Designing an antibody Fv against the RQC P-site tRNA stabilizing factor

The target is the RQC P-site tRNA stabilizing factor from Bacillota: MRLDKYLKVSRLIKRRTVARQACDGGRIVVNGKLAKASTKVSIDDIIEINFGNKSVKVQVLKIKDTSKKDEAEELFKYL

The starting Fv, numbered sequentially along its heavy (H:) and light (L:) chains, with unprefixed residues belonging to the target: VH: EVQLVESGGGLVQPGGSLRLSCAASGFTFGIEYLDWVRQAPGKGLEWVADVAVQFGIMIYNQRFKGRFTLSVDRSKNTLYLQMNSLRAEDTAVYYCAREDESTFGIAYWGQGTLVTVSS VL: DIQMTQSPSSLSASVGDRVTITCKASQDVDDDLAWYQQKPGKAPKLLIYSASKLYTGVPSRFSGSGSGTDFTLTISSLQPEDFATYYCQQDDGDTLTFGQGTKVEIK

Computed backbone of the complex, before any changes:
């Protein structure tokens, strides 16, 4: 699954356009490497989201094409 | 408690400019968005733009592209809407709003500020 | 953009009536739909989020249903304070869009 889609489906980033722009701006790291919007996401990947003055790390637990808001909480865990 | 206070509305001539301010208090930055939503007299709600605050990424309704610009002053916890090349059709109450981080619904609204564009 | 079409545009009802308002999205928005109530001269209030979930402090007579493109707001027993305009809003796409509104008038 593309990183920008995963970020949106997991509700880590509400909109896919914002997820893509965050990737293009160098704000997203996957497994220690700067990621592109098209980066393929796999289970157990570590995603770091750089919010400027802080960052958040999550581990990918599940990958689904669609999610309701309640299901999105199951797709990752905070580190 | 979350509070949003808009200011900067008023009477302006067509072609003029106006800067709206939204002073926000009572919340911490997360995955929430801050929005501008307008409502022309007797009309429905129209989304203008928002910002993903922690990224500083702005998304605009294309109807206002090139005329309206968002900015954020994080030190003052204030969102600005710079409106240029104003037209009569821009006459509206402008609401500052915040999406709730747990629901993503727009749970917090200011009282609105009236912008009147008239010659 | 995702267009949101509400039906009806207005309605008149009596206190105690069951009121149903529909909202149709031009494309699939999953459950990323909210409902708002707005009274004259006031800011909107969030009623329903995620299509069917009641926001805090909202009376239980309000309910929402649907997913994908077809959504419904129901007021099970209309009260005098429910005189207002109701808006649906999607936030699944790249931009936010509101329905045109449904004005509910008390007979």
């Amino acid at each position: 699954m593309r990183l920008d889609k995963y970020l949106k489906v997991s509700r880590l980033i509400k909109r896919r356009t914002v997820a893509r722009q965050a990737c293009d701006g160098g704000r997203i790291v996957v497994n220690g490497k700067l990621a592109k919007a098209s980066t393929k996401v796999s289970i157990d990947d570590i995603i770091e989201i750089n919010f400027g003055n802080k960052s958040v790390k999550v581990q990918v637990l599940k990958i689904k094409d669609t999610s309701k808001k309640d299901e999105a909480e199951e797709l990752f865990k905070y580190l | 408690e979350v509070q949003l206070v808009e200011s900067g509305g008023g009477l302006v001539q067509p072609g003029g400019s106006l800067r709206l301010s939204c002073a926000a208090s009572g919340f911490t930055f997360g995955i929430e968005y801050l929005d501008w939503v307008r409502q022309a007299p007797g009309k429905g709600l129209e989304w203008v733009a928002d910002v993903a605050v922690q990224f500083g990424i702005m998304i605009y309704n294309q109807r206002f592209k090139g005329r309206f610009t968002l900015s954020v002053d994080r030190s003052k916890n204030t969102l600005y809407l710079q409106m240029n090349s104003l037209r009569a059709e821009d006459t509206a109450v402008y609401y500052c709003a915040r999406e709730d981080e747990s629901t993503f619904g727009i749970a917090y609204w200011g009282q609105g500020t009236l912008v009147t564009v008239s010659s | 953009d995702i267009q949101m079409t509400q039906s009806p545009s207005s309605l008149s009802a009596s206190v105690g009536d069951r009121v149903t308002i529909t909202c149709k999205a031009s494309q699939d928005v999953d459950d990323d739909l909210a409902w708002y109530q707005q009274k004259p001269g006031k800011a909107p209030k969030l009623l329903i989020y995620s299509a069917s979930k009641l926001y805090t402090g909202v009376p239980s007579r309000f309910s929402g249903s649907g997913s994908g493109t077809d959504f419904t707001l129901t007021i099970s027993s209309l009260q005098p304070e429910d005189f207002a305009t109701y808006y649906c809003q999607q936030d699944d796409g790249d931009t936010l869009t509101f329905g045109q509104g449904t004005k509910v008038e008390i007979k």

Every structure and binding outcome here comes from a model, and none has been measured.

What does H:F55I, in CDR-H2, do to the starting design?

Prediction: It is expected to reduce affinity. The phenylalanine lies against I13, V18, A22, R27, I49 and F51, a largely hydrophobic patch. Isoleucine keeps A22, R27 and F51 but loses the rest, so the smaller, branched side chain probably fills the site less well than a ring. The starting design remains the template, the best design so far, on which each trial is built.

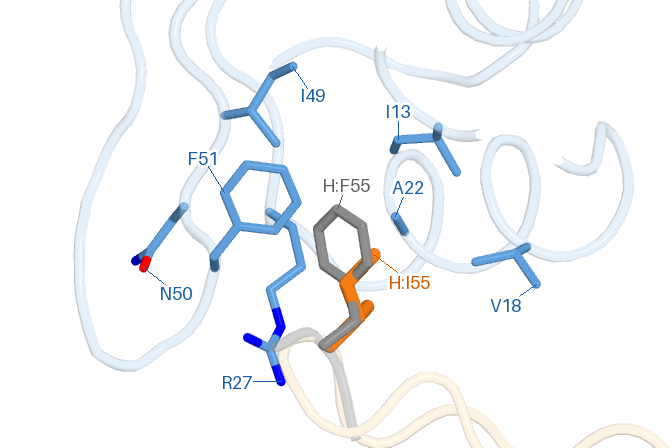
H:F55I beside target I13, V18, A22, R27, I49 and F51, with the old side chain gray, the new one orange and the target's residues blue. The close-ups each come from a single predicted structure, whose polar contacts are dashed; the text follows the consensus of the predictions, so the two can differ.

How does H:F29W, in CDR-H1, fare?

Prediction: The modelled chance of binding stays about the same. The phenylalanine has no lasting contact with the target, and tryptophan only grazes N53. The larger ring seems to find little to rest against, and the edit is not kept.

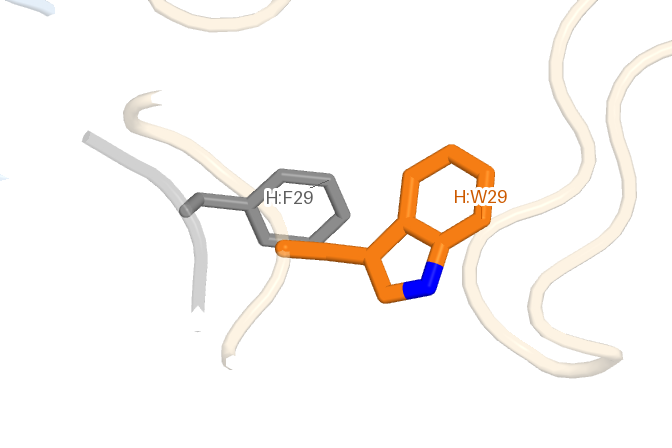
H:F29W, with the old binder laid onto the new pose and no target residue close enough to draw.

What follows from H:Y33K, also in CDR-H1?

Prediction: The variant is far less likely to bind, by the model. The tyrosine rests against K14, whereas the lysine variant cannot be placed reliably on the target. A plausible cause is that the edit trades an aromatic surface for a positive charge near K14 and R15, which are positive themselves. The tyrosine stays.

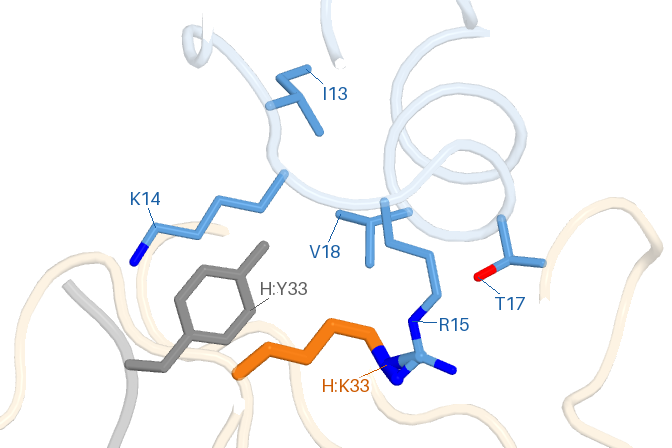
H:Y33K with target I13, K14, R15, T17 and V18.

What happens when H:Y33H, H:S102F, L:D31S and L:D94N are made together?

Prediction: Affinity is expected to fall. The pose shifts, with H:H33 touching K14, R15 and V18, and H:F102 in CDR-H3 meeting R11 and K69. However, L:S31 in CDR-L1 gives up the aspartate's salt bridge to R11, and L:N94 in CDR-L3 loses the hydrogen bond to T17. The salt bridges from L:D32 to R11 and L:K53 to D70 also go. These polar losses may outweigh the new contacts, though no single edit can be blamed. The template is unchanged.

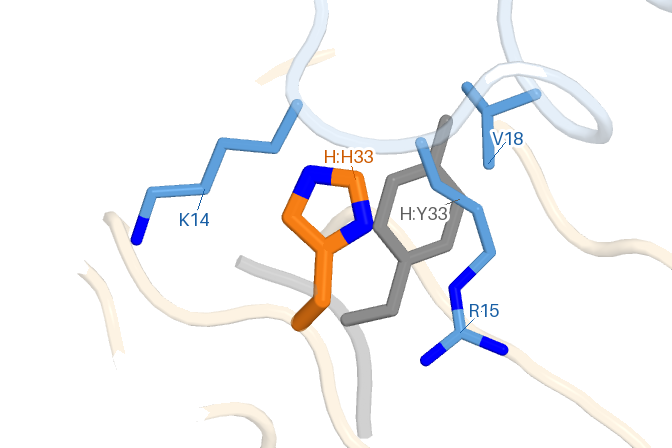
H:Y33H with target K14, R15 and V18, the old binder laid onto the new pose.

What is the effect of combining H:Q54M, H:I57L, H:I59M and L:L96N?

Prediction: By the model, binding becomes much less likely. In the template's CDR-H2, H:Q54 lies against F51 and forms a backbone hydrogen bond with R27, while H:I57 and H:I59 cover the helix bearing T17, V18, Q21 and A22. L:L96 only brushes K14 and R15. The variant has no dependable pose to explain the loss. Its heavy-chain replacements are all hydrophobic, so shape may matter here, but the effects cannot be separated. None is kept.

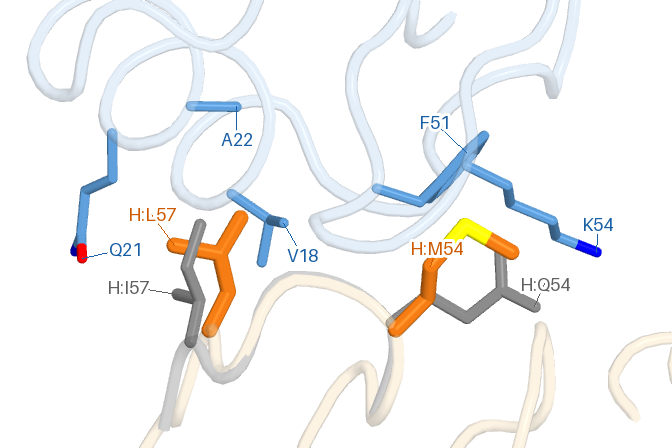
H:I57L and H:Q54M with target V18, Q21, A22, F51 and K54, the variant laid onto the earlier design's pose.

Where does L:G93Y, in CDR-L3, leave the design?

Prediction: Expected affinity hardly moves. Glycine and tyrosine alike make only glancing contact with R15, and elsewhere H:I57 loses touch with A22. There appears to be room for a ring but no partner for it, so the template keeps its glycine.

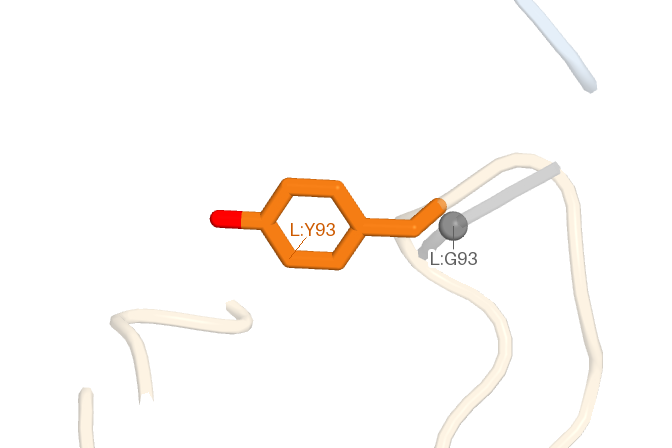
L:G93Y, with no target residue close enough to draw.

What does L:D30I, in CDR-L1, do?

Prediction: It is expected to enhance affinity. The aspartate merely skims T66, while isoleucine settles against both T66 and K68 in a target loop. Threonine's methyl group and lysine's carbon chain offer nonpolar surface, which probably suits isoleucine better than an acid with no salt bridge to make. This variant becomes the template.

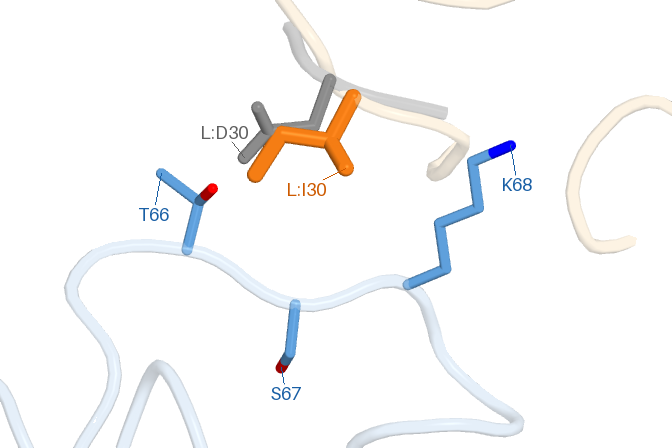
L:D30I with target T66, S67 and K68.

How does the set H:F29S, H:G30P, L:D31V and L:S50P fare?

Prediction: The model makes this variant less likely to bind. Neither new heavy-chain residue holds a contact with the target, and position L:50 in CDR-L2 stays marginal. L:D31 has a salt bridge to R11, contact with K68 and a hydrogen bond to the K69 backbone, all lost with valine. H:E99 also loses its salt bridge to K14, although L:D32 gains one to K8. The missing aspartate is a reasonable suspect, but the prolines could also distort their loops. The template stands.

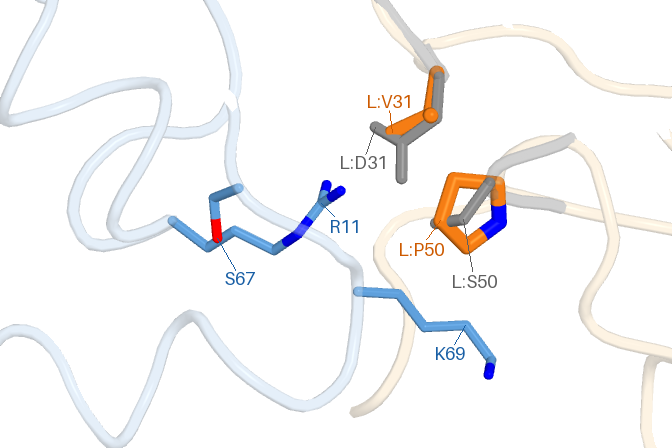
L:D31V and L:S50P with target R11, S67 and K69, the old binder laid onto the new pose.

What comes of making H:I31V, H:F55D, H:F104V and L:D31H at once?

Prediction: A large drop in affinity is expected. In the template, H:I31 touches F51, H:F55 fills the hydrophobic patch, H:F104 leans on K14 and L:D31 pairs with R11. The model finds no trustworthy placement for the variant. Putting a charge into that patch while removing an acid from R11 could well be costly, though neither edit is isolated here. The set is dropped.

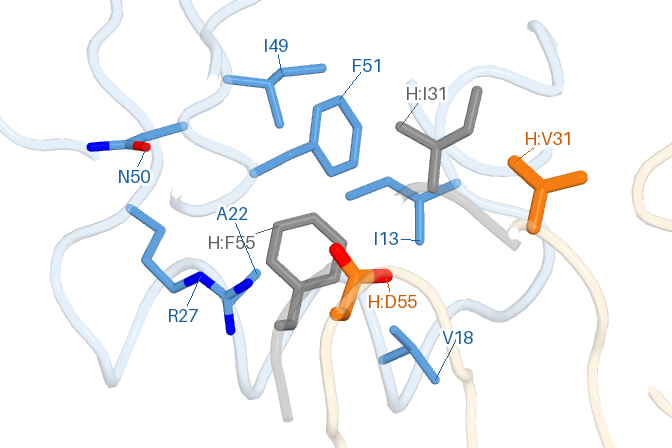
H:F55D and H:I31V with target I13, V18, A22, R27, I49 and F51.

What about H:I31L, in CDR-H1?

Prediction: The design is about as likely to bind as the template, by the model. Leucine lies against F51 just as isoleucine does, which suggests that either branching pattern serves. The template stays as it is.

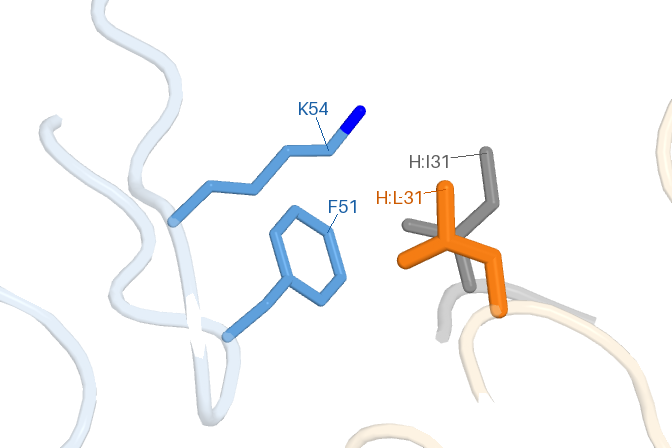
H:I31L with target F51 and K54.

What is the effect of L:D32W, in CDR-L1?

Prediction: Binding becomes more likely, by the model. The aspartate's salt bridge to R11 gives way to a tryptophan lying against both R11 and K14, and L:K53 gains contact with K69. A broad aromatic ring can cover long basic side chains and attract their charges, which may repay the lost salt bridge, especially with L:D31 still there to pair with R11. The edit joins L:D30I in the template.

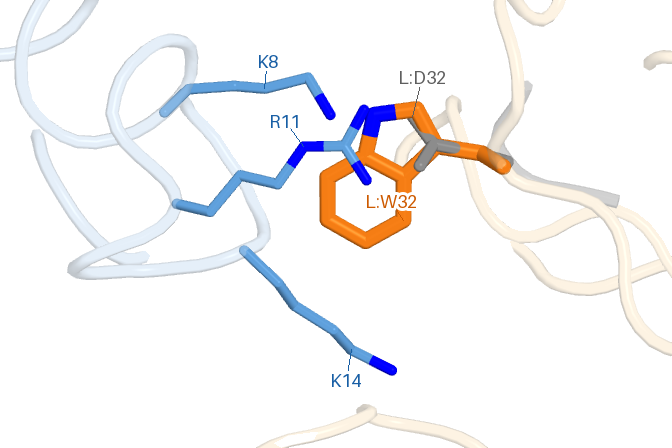
L:D32W with target K8, R11 and K14.

And what of L:D31Y, next door?

Prediction: The edit is expected to reduce affinity. Tyrosine reaches S67, K68 and K69 and hydrogen bonds to the D70 backbone, but the salt bridge to R11 and the bond to the K69 backbone are gone. L:I30 also leaves T66 and K68 for S67. Serine, valine and histidine here all belonged to variants with lower predicted affinity, and this single edit strengthens the inference that the position needs its small acid. The aspartate stays.

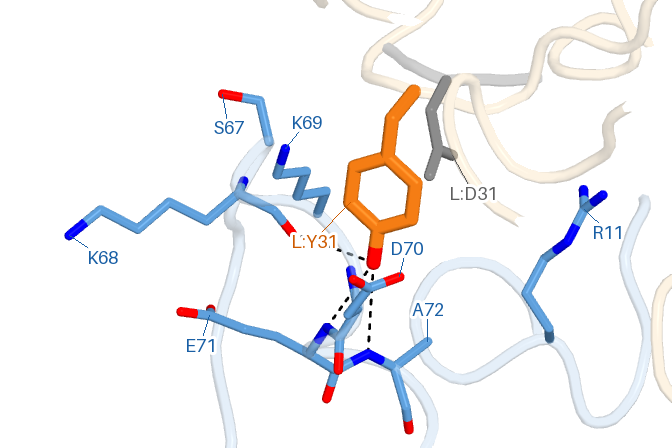
L:D31Y with target R11, S67, K68, K69 and D70.

What happens with H:I31L, L:K53Y, L:G93S and L:L96Y together?

Prediction: The combination is expected to enhance affinity. In CDR-L3, where leucine only brushed K14 and R15, L:Y96 lies against both and hydrogen bonds to them, while L:S93 remains marginal. L:Y53 in CDR-L2 keeps contact with K69 but gives up the salt bridge to D70, and H:L31 touches K54 as well as F51. Elsewhere, L:D94 gains a salt bridge to R15 and the framework residue L:Y49 meets K69.

The ring and hydroxyl of L:Y96 offer an appealing explanation, and H:I31L alone made little difference earlier, but the credit belongs to the group. All four edits enter the template.

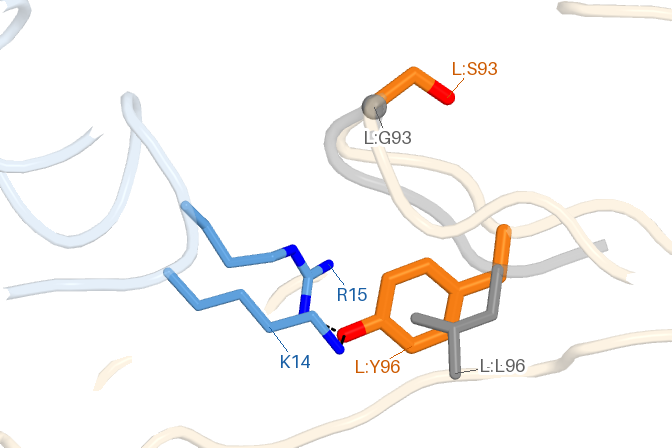
L:L96Y and L:G93S with target K14 and R15.

How does H:F104W, in CDR-H3, fare?

Prediction: Modelled affinity is essentially unchanged. Both rings rest against K14, and both residues form a backbone hydrogen bond with it. The larger ring finds no new partner, and the edit is not adopted.

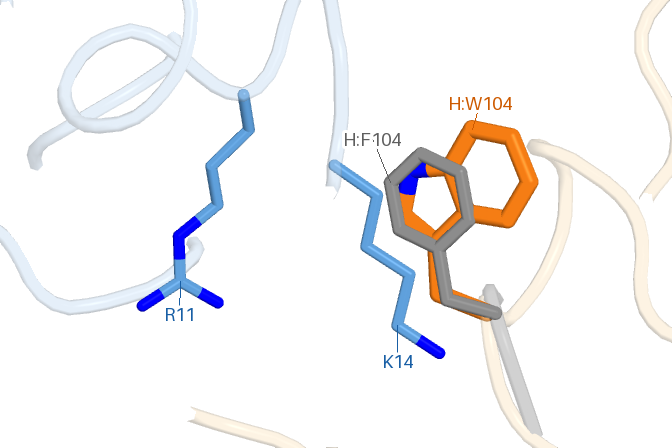
H:F104W with target R11 and K14.

What does H:F104Q do at the same position?

Prediction: The model sees little difference in the chance of binding. Glutamine only skirts R11, K14 and K69, and L:Y96 no longer lies against K14, while H:I57 gains contact with A22. The contacts do not explain why these losses cost so little, but a ring seems dispensable here. The template keeps phenylalanine.

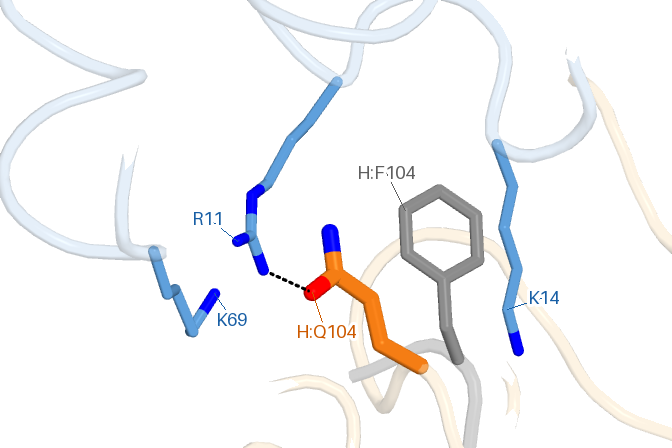
H:F104Q with target R11, K14 and K69.

What follows from L:D94K, in CDR-L3?

Prediction: Affinity is expected to stay about level. Lysine loses the salt bridge to R15 and the hydrogen bond to T17 but retains the backbone hydrogen bond with R15. H:D50 gains contact with R15 and H:I59 with T17, which may compensate, so the charge at this position appears to matter little. The edit is not kept.

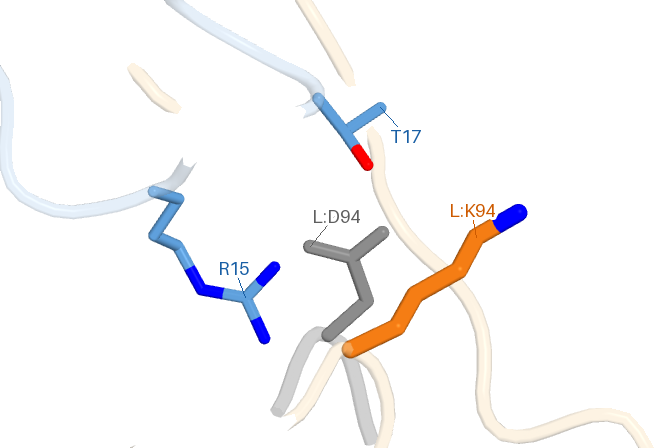
L:D94K with target R15 and T17.

The best design overall carries H:I31L, L:D30I, L:D32W, L:K53Y, L:G93S and L:L96Y. By the model, it is far more likely to bind than the starting design, and its interface is predicted with confidence.

Its sequence: VH: EVQLVESGGGLVQPGGSLRLSCAASGFTFGLEYLDWVRQAPGKGLEWVADVAVQFGIMIYNQRFKGRFTLSVDRSKNTLYLQMNSLRAEDTAVYYCAREDESTFGIAYWGQGTLVTVSS VL: DIQMTQSPSSLSASVGDRVTITCKASQDVIDWLAWYQQKPGKAPKLLIYSASYLYTGVPSRFSGSGSGTDFTLTISSLQPEDFATYYCQQDDSDTYTFGQGTKVEIK

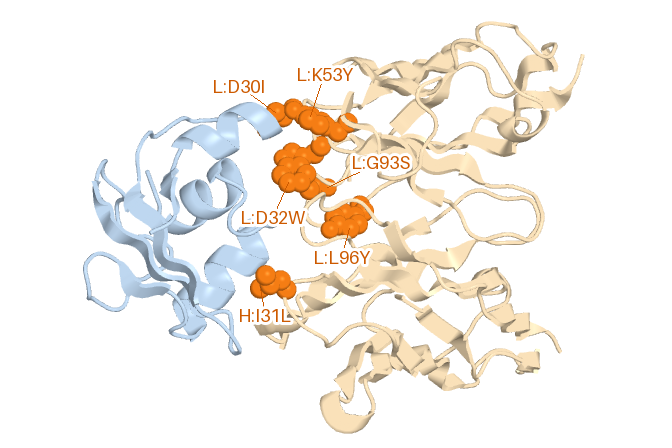
The whole final complex, with the target pale blue, the binder pale orange and side chains that differ from the start as orange spheres.

What, then, does this target want from a binder?

The predictions favor a mix of acids and aromatic rings around its basic residues. In the best design, L:D31 pairs with R11, H:E99 and L:D91 with K14, H:D50 with R15 and L:D92 with K8, although among these only L:D31 was varied. H:Y33, L:W32 and L:Y96 surround K14 and reach R11 or R15, with the case for L:Y96 resting on a combined trial. The predictions also favor nonpolar cover: phenylalanine at H:55 for the patch around V18, A22 and F51, and isoleucine at L:30 for T66 and K68.

They argue against lysine at H:33, a smaller side chain at H:55, replacing L:D31, and the combined reshaping of CDR-H2 and L:96 tried here. Larger rings at H:29, L:93 and H:104 bring no predicted gain. Acids are best judged individually, since modelled affinity rises when L:D30 or L:D32 gives way to a suitable hydrophobic residue, holds when the charge of L:D94 is reversed, and falls without L:D31.